# Fitting a nanobody to the helix-and-strand face of a monooxygenase

This site on the antibiotic biosynthesis monooxygenase from Pseudomonadota poses a problem of mixed chemistry. Its helices and strand offer nonpolar side chains such as Met69, Phe74 and Ile94, alongside charged ones such as Lys62, Asp66, Lys75 and Glu82. A binder has to bury the first group without depriving the second of water or partners. All structures here are computed, and every verdict on binding is derived from those models, with nothing measured.

Target sequence: MSDQIEVVAVLQAKPGHEAALEAAAKACIAPTRAENGCISYVLHVDTNKAGKLVFIESWTDKPALDAHMQTAHFKTLAGQLEELVDGGASAVTIDVLKKIA

Starting nanobody, 122 residues: QVQLVESGGGLVQAGASLRLSCAASGSISSVIILEGGWYRQAPGKQRELVAAISAITGDKNYADSVKGRFTISRDRAKNMVYLQMNSLKPEDTAVYYCNFKYIYRGETEESWGQGTQVTVSS

Here is the predicted structure of the unmutated complex.
């Protein structure tokens, strides 16, 4: 039995902010991968929707994800989202998932 | 900043039910909400957690004194947090405060409502 969780986070760039959002998201990758409890942390682009970025992540448990959201590198990215994300920071979706098959 | 407004308090008889609502407004598009919760404070006592719900995981946490009687829920689209309070007891009499914890401009912050009175008569 595993406490491991998967996370899908979706960010849609404002028109004209696609490159800036991608750069901001990329800057979060290396420090996140260095965190205790980060199993994987991978940034993707949607092949059918311009400016849609998707983080697909694995964490050892929910406390590891909670700790991640308190890090300086996460907060730096979060602070950029109002200007970069269509709909503002609140439009970012975060789904926390448990593998069942 | 995020502004919180509670509603749904009142005077009820023991055994009755109430539903508290908390509406978030203000800089709501600029925040990542981490948690919504309800706290209460009776006269002369410290403010205590009643129930909390993670906006990220959906996990719920309840004070032992309300487990099985109170249910917290969240409407993400409306930025609402609710507290369904069943089987009310005189010991539940308090001012109930809504609390949101969130990230705003890269910092962890929290906001409190002004409170709504719940009075349960025997």
């Amino acid at each position: 039995m595993s406490d491991q969780i998967e996370v899908v986070a979706v960010l849609q760039a404002k028109p004209g902010h696609e490159a800036a959002l991608e750069a901001a998201a990329k800057a979060c990758i290396a420090p996140t991968r260095a965190e205790n409890g980060c199993i994987s942390y991978v940034l993707h682009v949607d092949t059918n929707k311009a400016g849609k970025l998707v983080f697909i992540e694995s964490w050892t448990d929910k406390p590891a994800l909670d700790a991640h959201m308190q890090t300086a590198h996460f907060k730096t990215l979060a602070g950029q989202l109002e200007e970069l994300v269509d709909g503002g920071a609140s439009a970012v979706t975060i789904d926390v998932l448990k593998k069942i098959a | 900043q995020v502004q919180l407004v509670e509603s749904g308090g009142g005077l009820v008889q023991a055994g009755a039910s109430l539903r508290l609502s908390c509406a978030a407004s203000g800089s709501i598009s600029s925040v990542i909400i981490l948690e919504g919760g309800w706290y209460r404070q009776a006269p002369g006592k410290q403010r205590e957690l009643v129930a909390a719900i993670s906006a990220i995981t959906g996990d719920k946490n309840y004070a032992d004194s309300v487990k099985g009687r109170f249910t917290i829920s969240r409407d993400r689209a409306k930025n609402m947090v609710y507290l369904q309070m069943n089987s009310l007891k005189p010991e539940d009499t308090a001012v109930y405060y809504c609390n949101f914890k969130y990230i705003y401009r890269g910092e962890t912050e929290e906001s409190w409502g002004q409170g709504t009175q719940v009075t349960v008569s025997s």

Numbering runs sequentially along each chain and follows no antibody scheme. At the start, the binder's CDR1 lies by target Ala78, Glu82, Ala89 and Ser90, and reaches Met69 through Leu34. CDR2 meets target Lys62, Met69, Ile94 and Val96, while CDR3 meets Gln70, Phe74 and Lys75. A script chooses the changes, each made on the running best.

## Round 1: Ser30Ala

Binder Ser30, in CDR1, hydrogen-bonds to target Glu82. What Ser30Ala does is boost predicted binding, and it becomes the running best. Alanine rests against Glu82 with no hydrogen bond. The serine's bond may have been worth little more than the bonds to water it replaced.

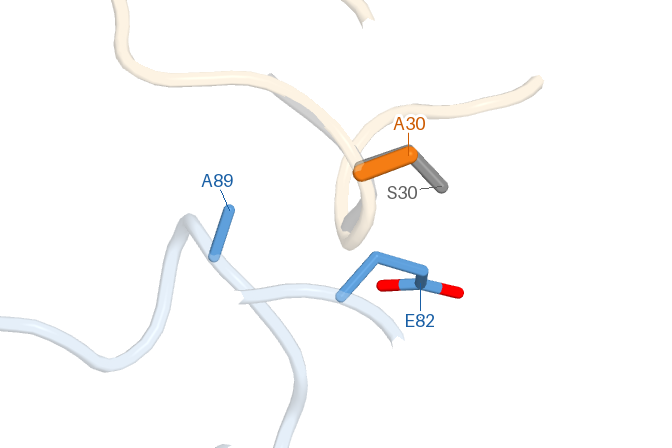
Ser30Ala beside target Glu82 and Ala89, with the old side chain gray, the new one orange and target residues blue. In every panel, a dashed line is a polar contact in that particular model; some don't hold up in repeat predictions, and the text doesn't count them.

## Round 2: Val31Arg

Val31 of CDR1 shares a backbone hydrogen bond with target Ser90. After Val31Arg, the binder is predicted to hold the target far more loosely than the running best does, so valine stays.

Arginine only grazes Ser90. Binder Ser29 gains a backbone bond to Ser90 but loses the one to Ala89, while Ala30 leaves target Glu82 and Ile56 leaves target Ile94. The long, charged side chain probably disturbs how the whole loop sits.

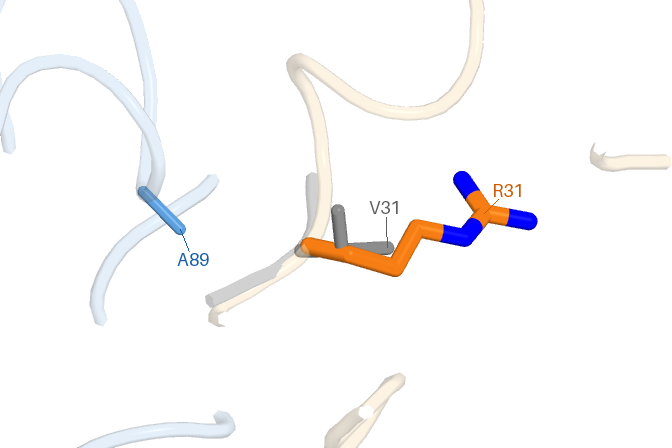
Val31Arg shown with target Ala89.

## Round 3: Arg105Asn + Thr108Arg

In CDR3, Arg105 skims target Gly79, and Thr108 hydrogen-bonds to target Gln70 and Lys75. The predicted effect of Arg105Asn + Thr108Arg is that binding gets much weaker, and the pair is dropped.

The model cannot place this binder reliably, so there are no new contacts to interpret. An arginine near target Lys75 could be repelled, but neither change is tested alone.

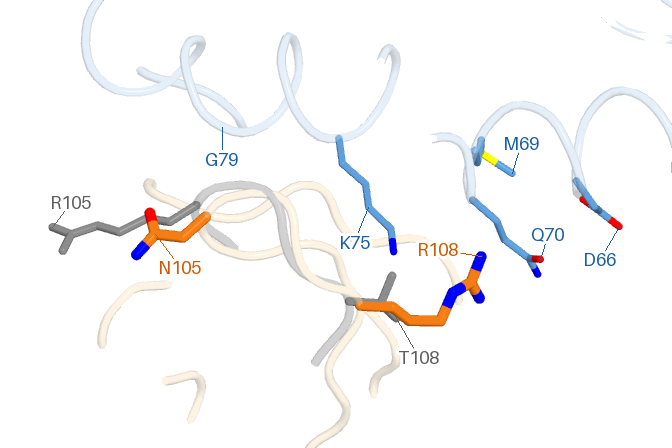
Arg105Asn + Thr108Arg with target Asp66, Met69, Gln70, Lys75 and Gly79.

## Round 4: Arg105Lys + Gly106Ala

Binder Arg105 has only its light contact with target Gly79, and neighboring Gly106 brushes target Lys75 and Gly79. The Arg105Lys + Gly106Ala variant is predicted to bind more tightly than the running best, and both changes carry forward.

Lys105 still skims Gly79, and Ala106 adds a faint contact with target Thr76. These contacts explain little. Alanine may stiffen the loop, but the gain belongs to the pair.

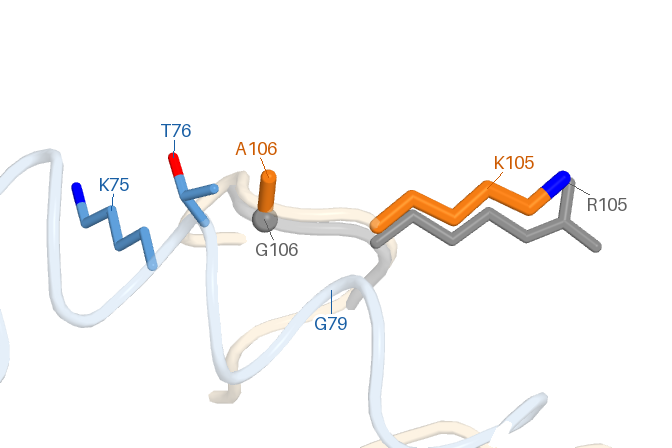
Arg105Lys + Gly106Ala with target Lys75, Thr76 and Gly79.

## Round 5: Ile56Phe

Ile56 of CDR2 lies against target Met69 and Ile94, bridging helix and strand. As a result of Ile56Phe, predicted affinity is lost, and isoleucine is retained.

Phenylalanine keeps both partners, and the binder's framework Arg76 gains a hydrogen bond to the backbone of Ile94. However, binder Ile32 loses its packing with target Ala78. The ring may be too bulky here, nudging the neighboring loop out of place.

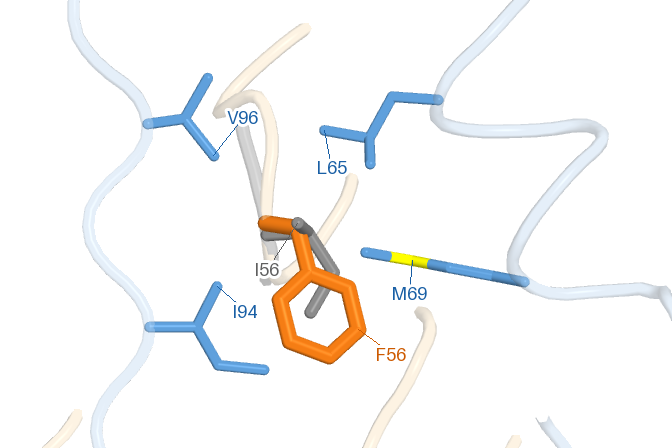
Ile56Phe among target Leu65, Met69, Ile94 and Val96.

## Round 6: Ile32Asn

Ile32 of CDR1 sits against target Ala78. With Ile32Asn, the binder's modelled affinity falls sharply, and the change is discarded.

Asparagine makes only glancing contact with target Ala78, Leu81 and Ala89. Binder Ile103 picks up target Lys75, but Ser29 loses its backbone bond to target Ser90. An amide among these nonpolar side chains probably sheds water without finding a hydrogen-bond partner.

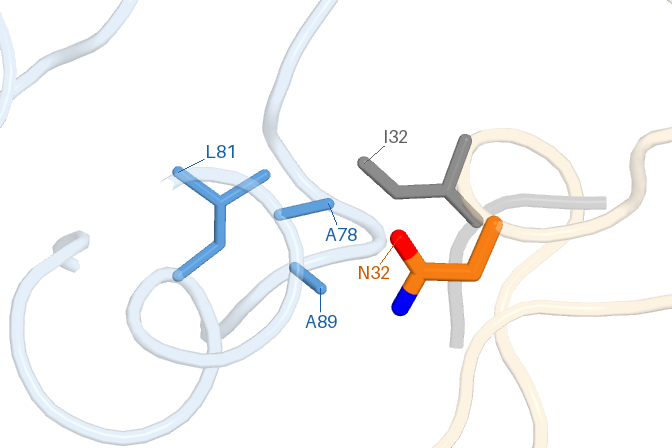
Ile32Asn with target Ala78, Leu81 and Ala89.

## Round 7: Ser29Leu

Ser29 of CDR1 forms backbone-to-backbone hydrogen bonds with target Ala89 and Ser90. Ser29Leu reduces predicted binding, so serine stays. Leucine keeps the same bonds, and the contacts do not account for the loss. It may simply add nonpolar surface that nothing buries.

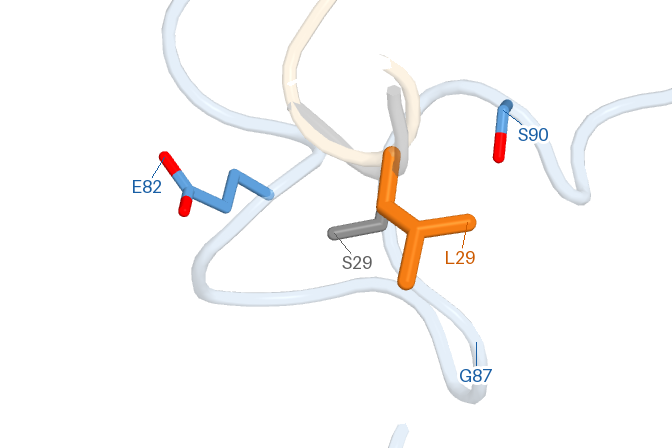
Ser29Leu with target Glu82, Gly87 and Ser90.

## Round 8: Ile32Leu

In the running best, binder Ile32 still leans on target Ala78. After Ile32Leu, the binder is expected to hold the target about as tightly as before, and the change is not adopted.

Leucine meets target Phe74 instead. Binder Arg76 gains hydrogen bonds to the target backbone at Ser90 and Val92, and Ile103 reaches target Lys75, while Ser29 loses its bond to Ser90. A nonpolar side chain of equal size seems to trade one set of contacts for an equivalent one.

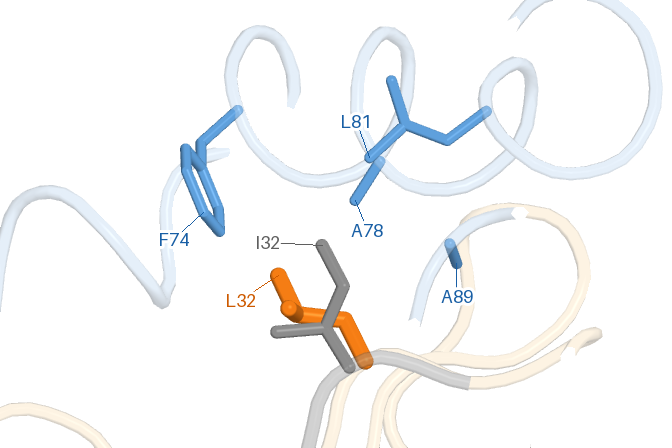
Ile32Leu with target Phe74, Ala78, Leu81 and Ala89.

## Round 9: Ile32Gln

The same isoleucine, against target Ala78, now becomes glutamine. The computed effect of Ile32Gln is that binding gets weaker, and the running best is unchanged.

Glutamine just brushes target Ala78 and Ala89. Binder Ser29 exchanges its backbone bonds with Ala89 and Ser90 for plain contact, Val31 meets target Val92, and Ala30 leaves target Glu82. As with asparagine, a polar group appears ill-suited to this patch, although the penalty is smaller.

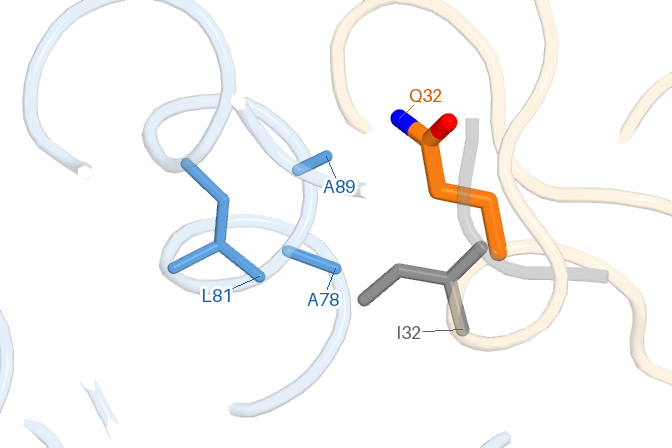
Ile32Gln with target Ala78, Leu81 and Ala89.

## Round 10: Ser54Lys

Ser54 of CDR2 has no consistent contact with the target. The Ser54Lys variant is predicted to bind more tightly and becomes the running best.

Lysine reaches across to lie against target Asp66, while binder Ile32 loses contact with target Ala78. Length and positive charge plausibly suit this acidic spot, though no salt bridge is modelled.

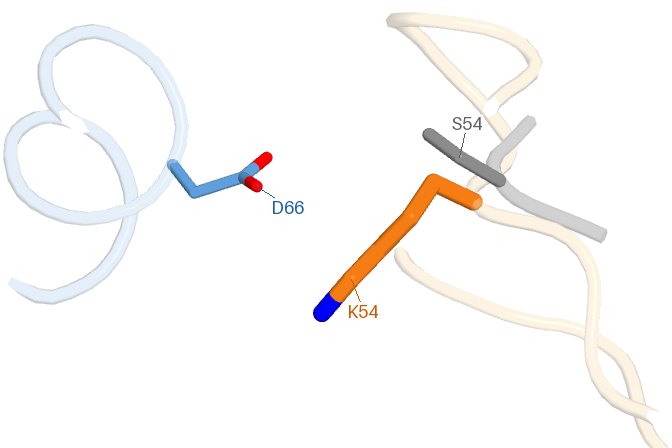
Ser54Lys beside target Asp66.

## Round 11: Lys101Arg

Lys101 of CDR3 also lacks a regular partner on the target. With Lys101Arg, predicted affinity is neither gained nor lost, so lysine remains. Arginine grazes target Gln70, and binder Lys54 forms a salt bridge with target Asp66. Neither registers in the outcome, perhaps because exposed polar contacts compete with water.

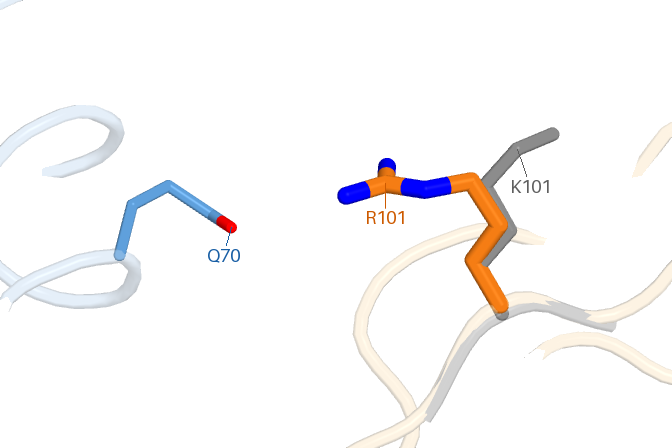
Lys101Arg near target Gln70.

## Round 12: Lys60Leu

Lys60 of CDR2 makes no lasting contact with the target. Through Lys60Leu the binder loses a positive charge, and its computed affinity holds steady. The change is not kept. Leucine finds no partner either, which suggests that this position lies outside the interface.

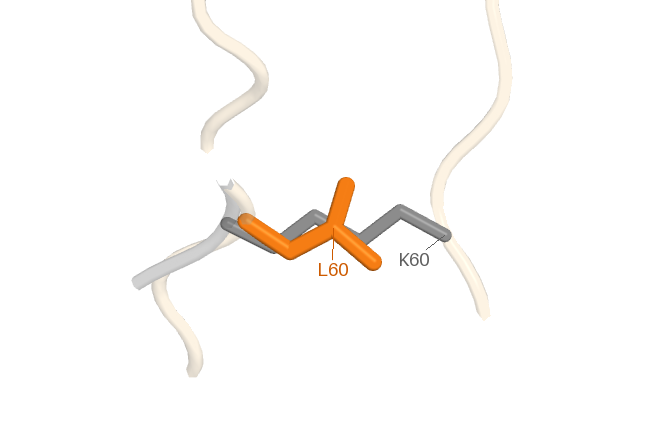
Lys60Leu, with no target residue close enough to be drawn.

## Round 13: Ile32Trp

By now, binder Ile32 rests against target Leu81 and Ala89. What Ile32Trp does is strengthen predicted binding, and it takes over as the running best.

The indole spans target Met69, Phe74, Ala78, Leu81, Val92 and Ile94. Binder Thr57 also settles against target Leu65 and Asp66 and hydrogen-bonds to the latter. In exchange, Leu34 leaves target Met69 and Ser29 loses its bond to target Ser90. The nonpolar patch appears to be a roomy hollow that isoleucine and leucine only partly fill and that amides suit poorly.

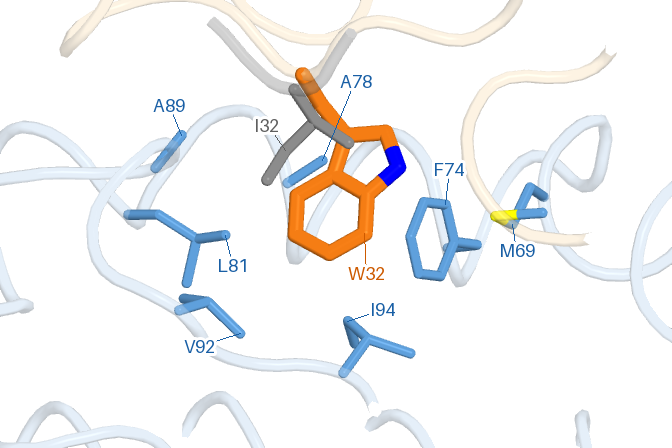
Ile32Trp among target Met69, Phe74, Ala78, Leu81, Ala89, Val92 and Ile94.

## Round 14: Ile103Met

Ile103 of CDR3 nestles against target Phe74, Lys75 and Ala78. After Ile103Met, the modelled hold on the target is far looser, and isoleucine stays.

Methionine retains only Lys75, and binder Trp32 loses target Met69 and Ala78. A hydrogen bond from binder Arg76 to the backbone of target Val92 does not compensate. The branched isoleucine probably both covers the helix and helps seat the tryptophan, which flexible methionine does less well.

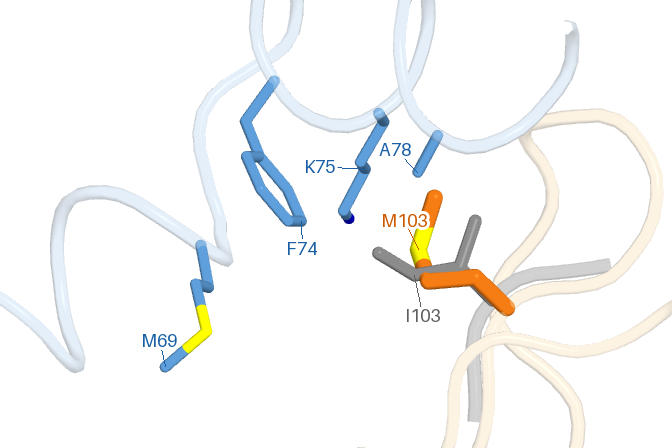
Ile103Met with target Met69, Phe74, Lys75 and Ala78.

## Round 15: Thr57Ser

Thr57 of CDR2 lies against target Lys62, Leu65 and Asp66, with a backbone hydrogen bond to Lys62 and another hydrogen bond to Asp66. Thr57Ser is expected to make binding neither stronger nor weaker, and threonine is retained.

Serine keeps both bonds and the Lys62 contact but gives up packing with Leu65 and Asp66. Binder Arg76 gains a bond to the backbone of target Val92. The hydroxyl seems to matter more than the methyl group.

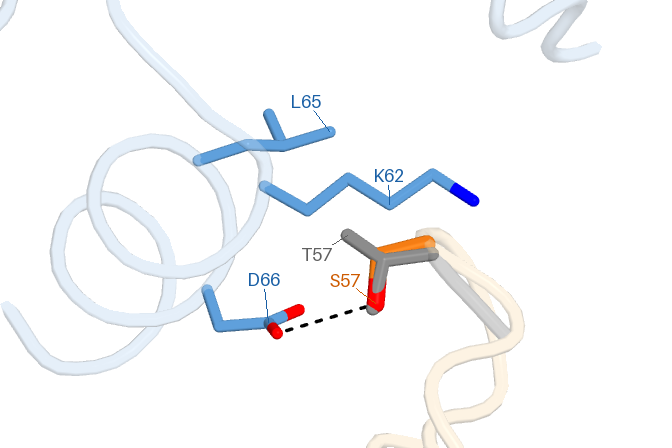
Thr57Ser with target Lys62, Leu65 and Asp66.

## Round 16: Thr57Asn

The same threonine, bonded to target Lys62 and Asp66, now becomes asparagine. The Thr57Asn variant is predicted to bind less tightly than the running best and is set aside.

Asparagine loses both bonds and shifts to target Val96, which binder Ile56 now also touches. Binder Leu34 replaces Trp32 at target Met69. The decline comes even though Lys54 gains a salt bridge to target Asp66 and binder Asp59 no longer sits close to that like charge. Together with the serine result, this suggests that a short hydroxyl side chain anchors CDR2 to the helix.

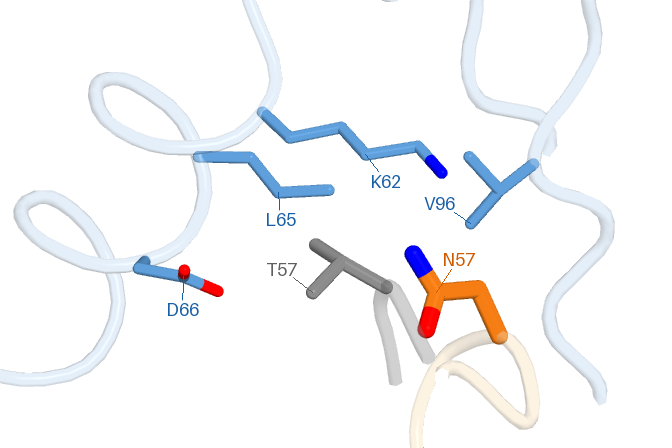
Thr57Asn with target Lys62, Leu65, Asp66 and Val96.

## Round 17: Thr108Gln

Thr108 of CDR3 hydrogen-bonds to target Lys75. As a result of Thr108Gln, predicted affinity is essentially unchanged, and threonine stays. Glutamine only skims target Gln70 and Lys75, so the hydrogen bond appears dispensable.

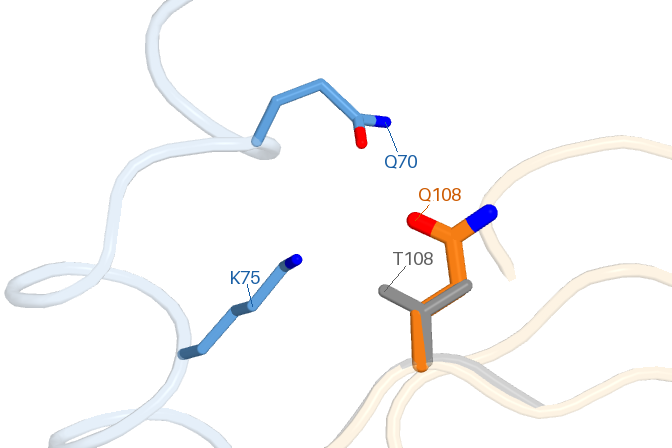
Thr108Gln with target Gln70 and Lys75.

## The resulting design

The overall best carries Ser30Ala + Ile32Trp + Ser54Lys + Arg105Lys + Gly106Ala. It is predicted to bind far better than the starting nanobody, and its interface is modelled with confidence.

Final sequence: QVQLVESGGGLVQAGASLRLSCAASGSISAVWILEGGWYRQAPGKQRELVAAIKAITGDKNYADSVKGRFTISRDRAKNMVYLQMNSLKPEDTAVYYCNFKYIYKAETEESWGQGTQVTVSS

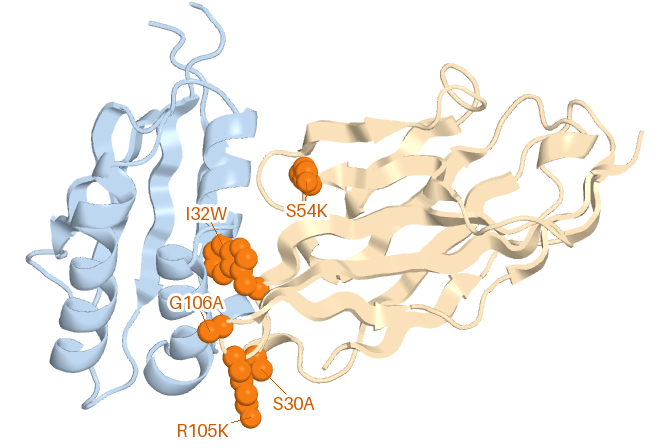
The whole final complex, with the target pale blue, the binder pale orange and the side chains that differ from the start as orange spheres.

## What this target wants from a binder

The predictions favor a nonpolar core built around a large aromatic side chain at binder position 32, filling the hollow between target Met69, Phe74, Ala78, Leu81, Val92 and Ile94. On either side they favor isoleucine, at 56 against target Met69 and Ile94 and at 103 against target Phe74, Lys75 and Ala78. Being nonpolar is not enough, since Phe56 and Met103 both lower predicted binding.

Around that core, the models favor a small hydroxyl side chain at binder position 57 and lysine at 54, both meeting target Asp66. In CDR1 they prefer serine at 29, alanine at 30 and valine at 31, with the backbone bonded to target Ala89. Lys105 and Ala106 are supported only as a pair, and positions 60, 101 and 108 tolerate the single changes tried.

The predictions argue against amides at binder positions 32 and 57, long or bulky replacements at 29 and 31, and Asn105 combined with Arg108. They also caution against judging a change by an added hydrogen bond or salt bridge, because several variants gain one without any predicted improvement.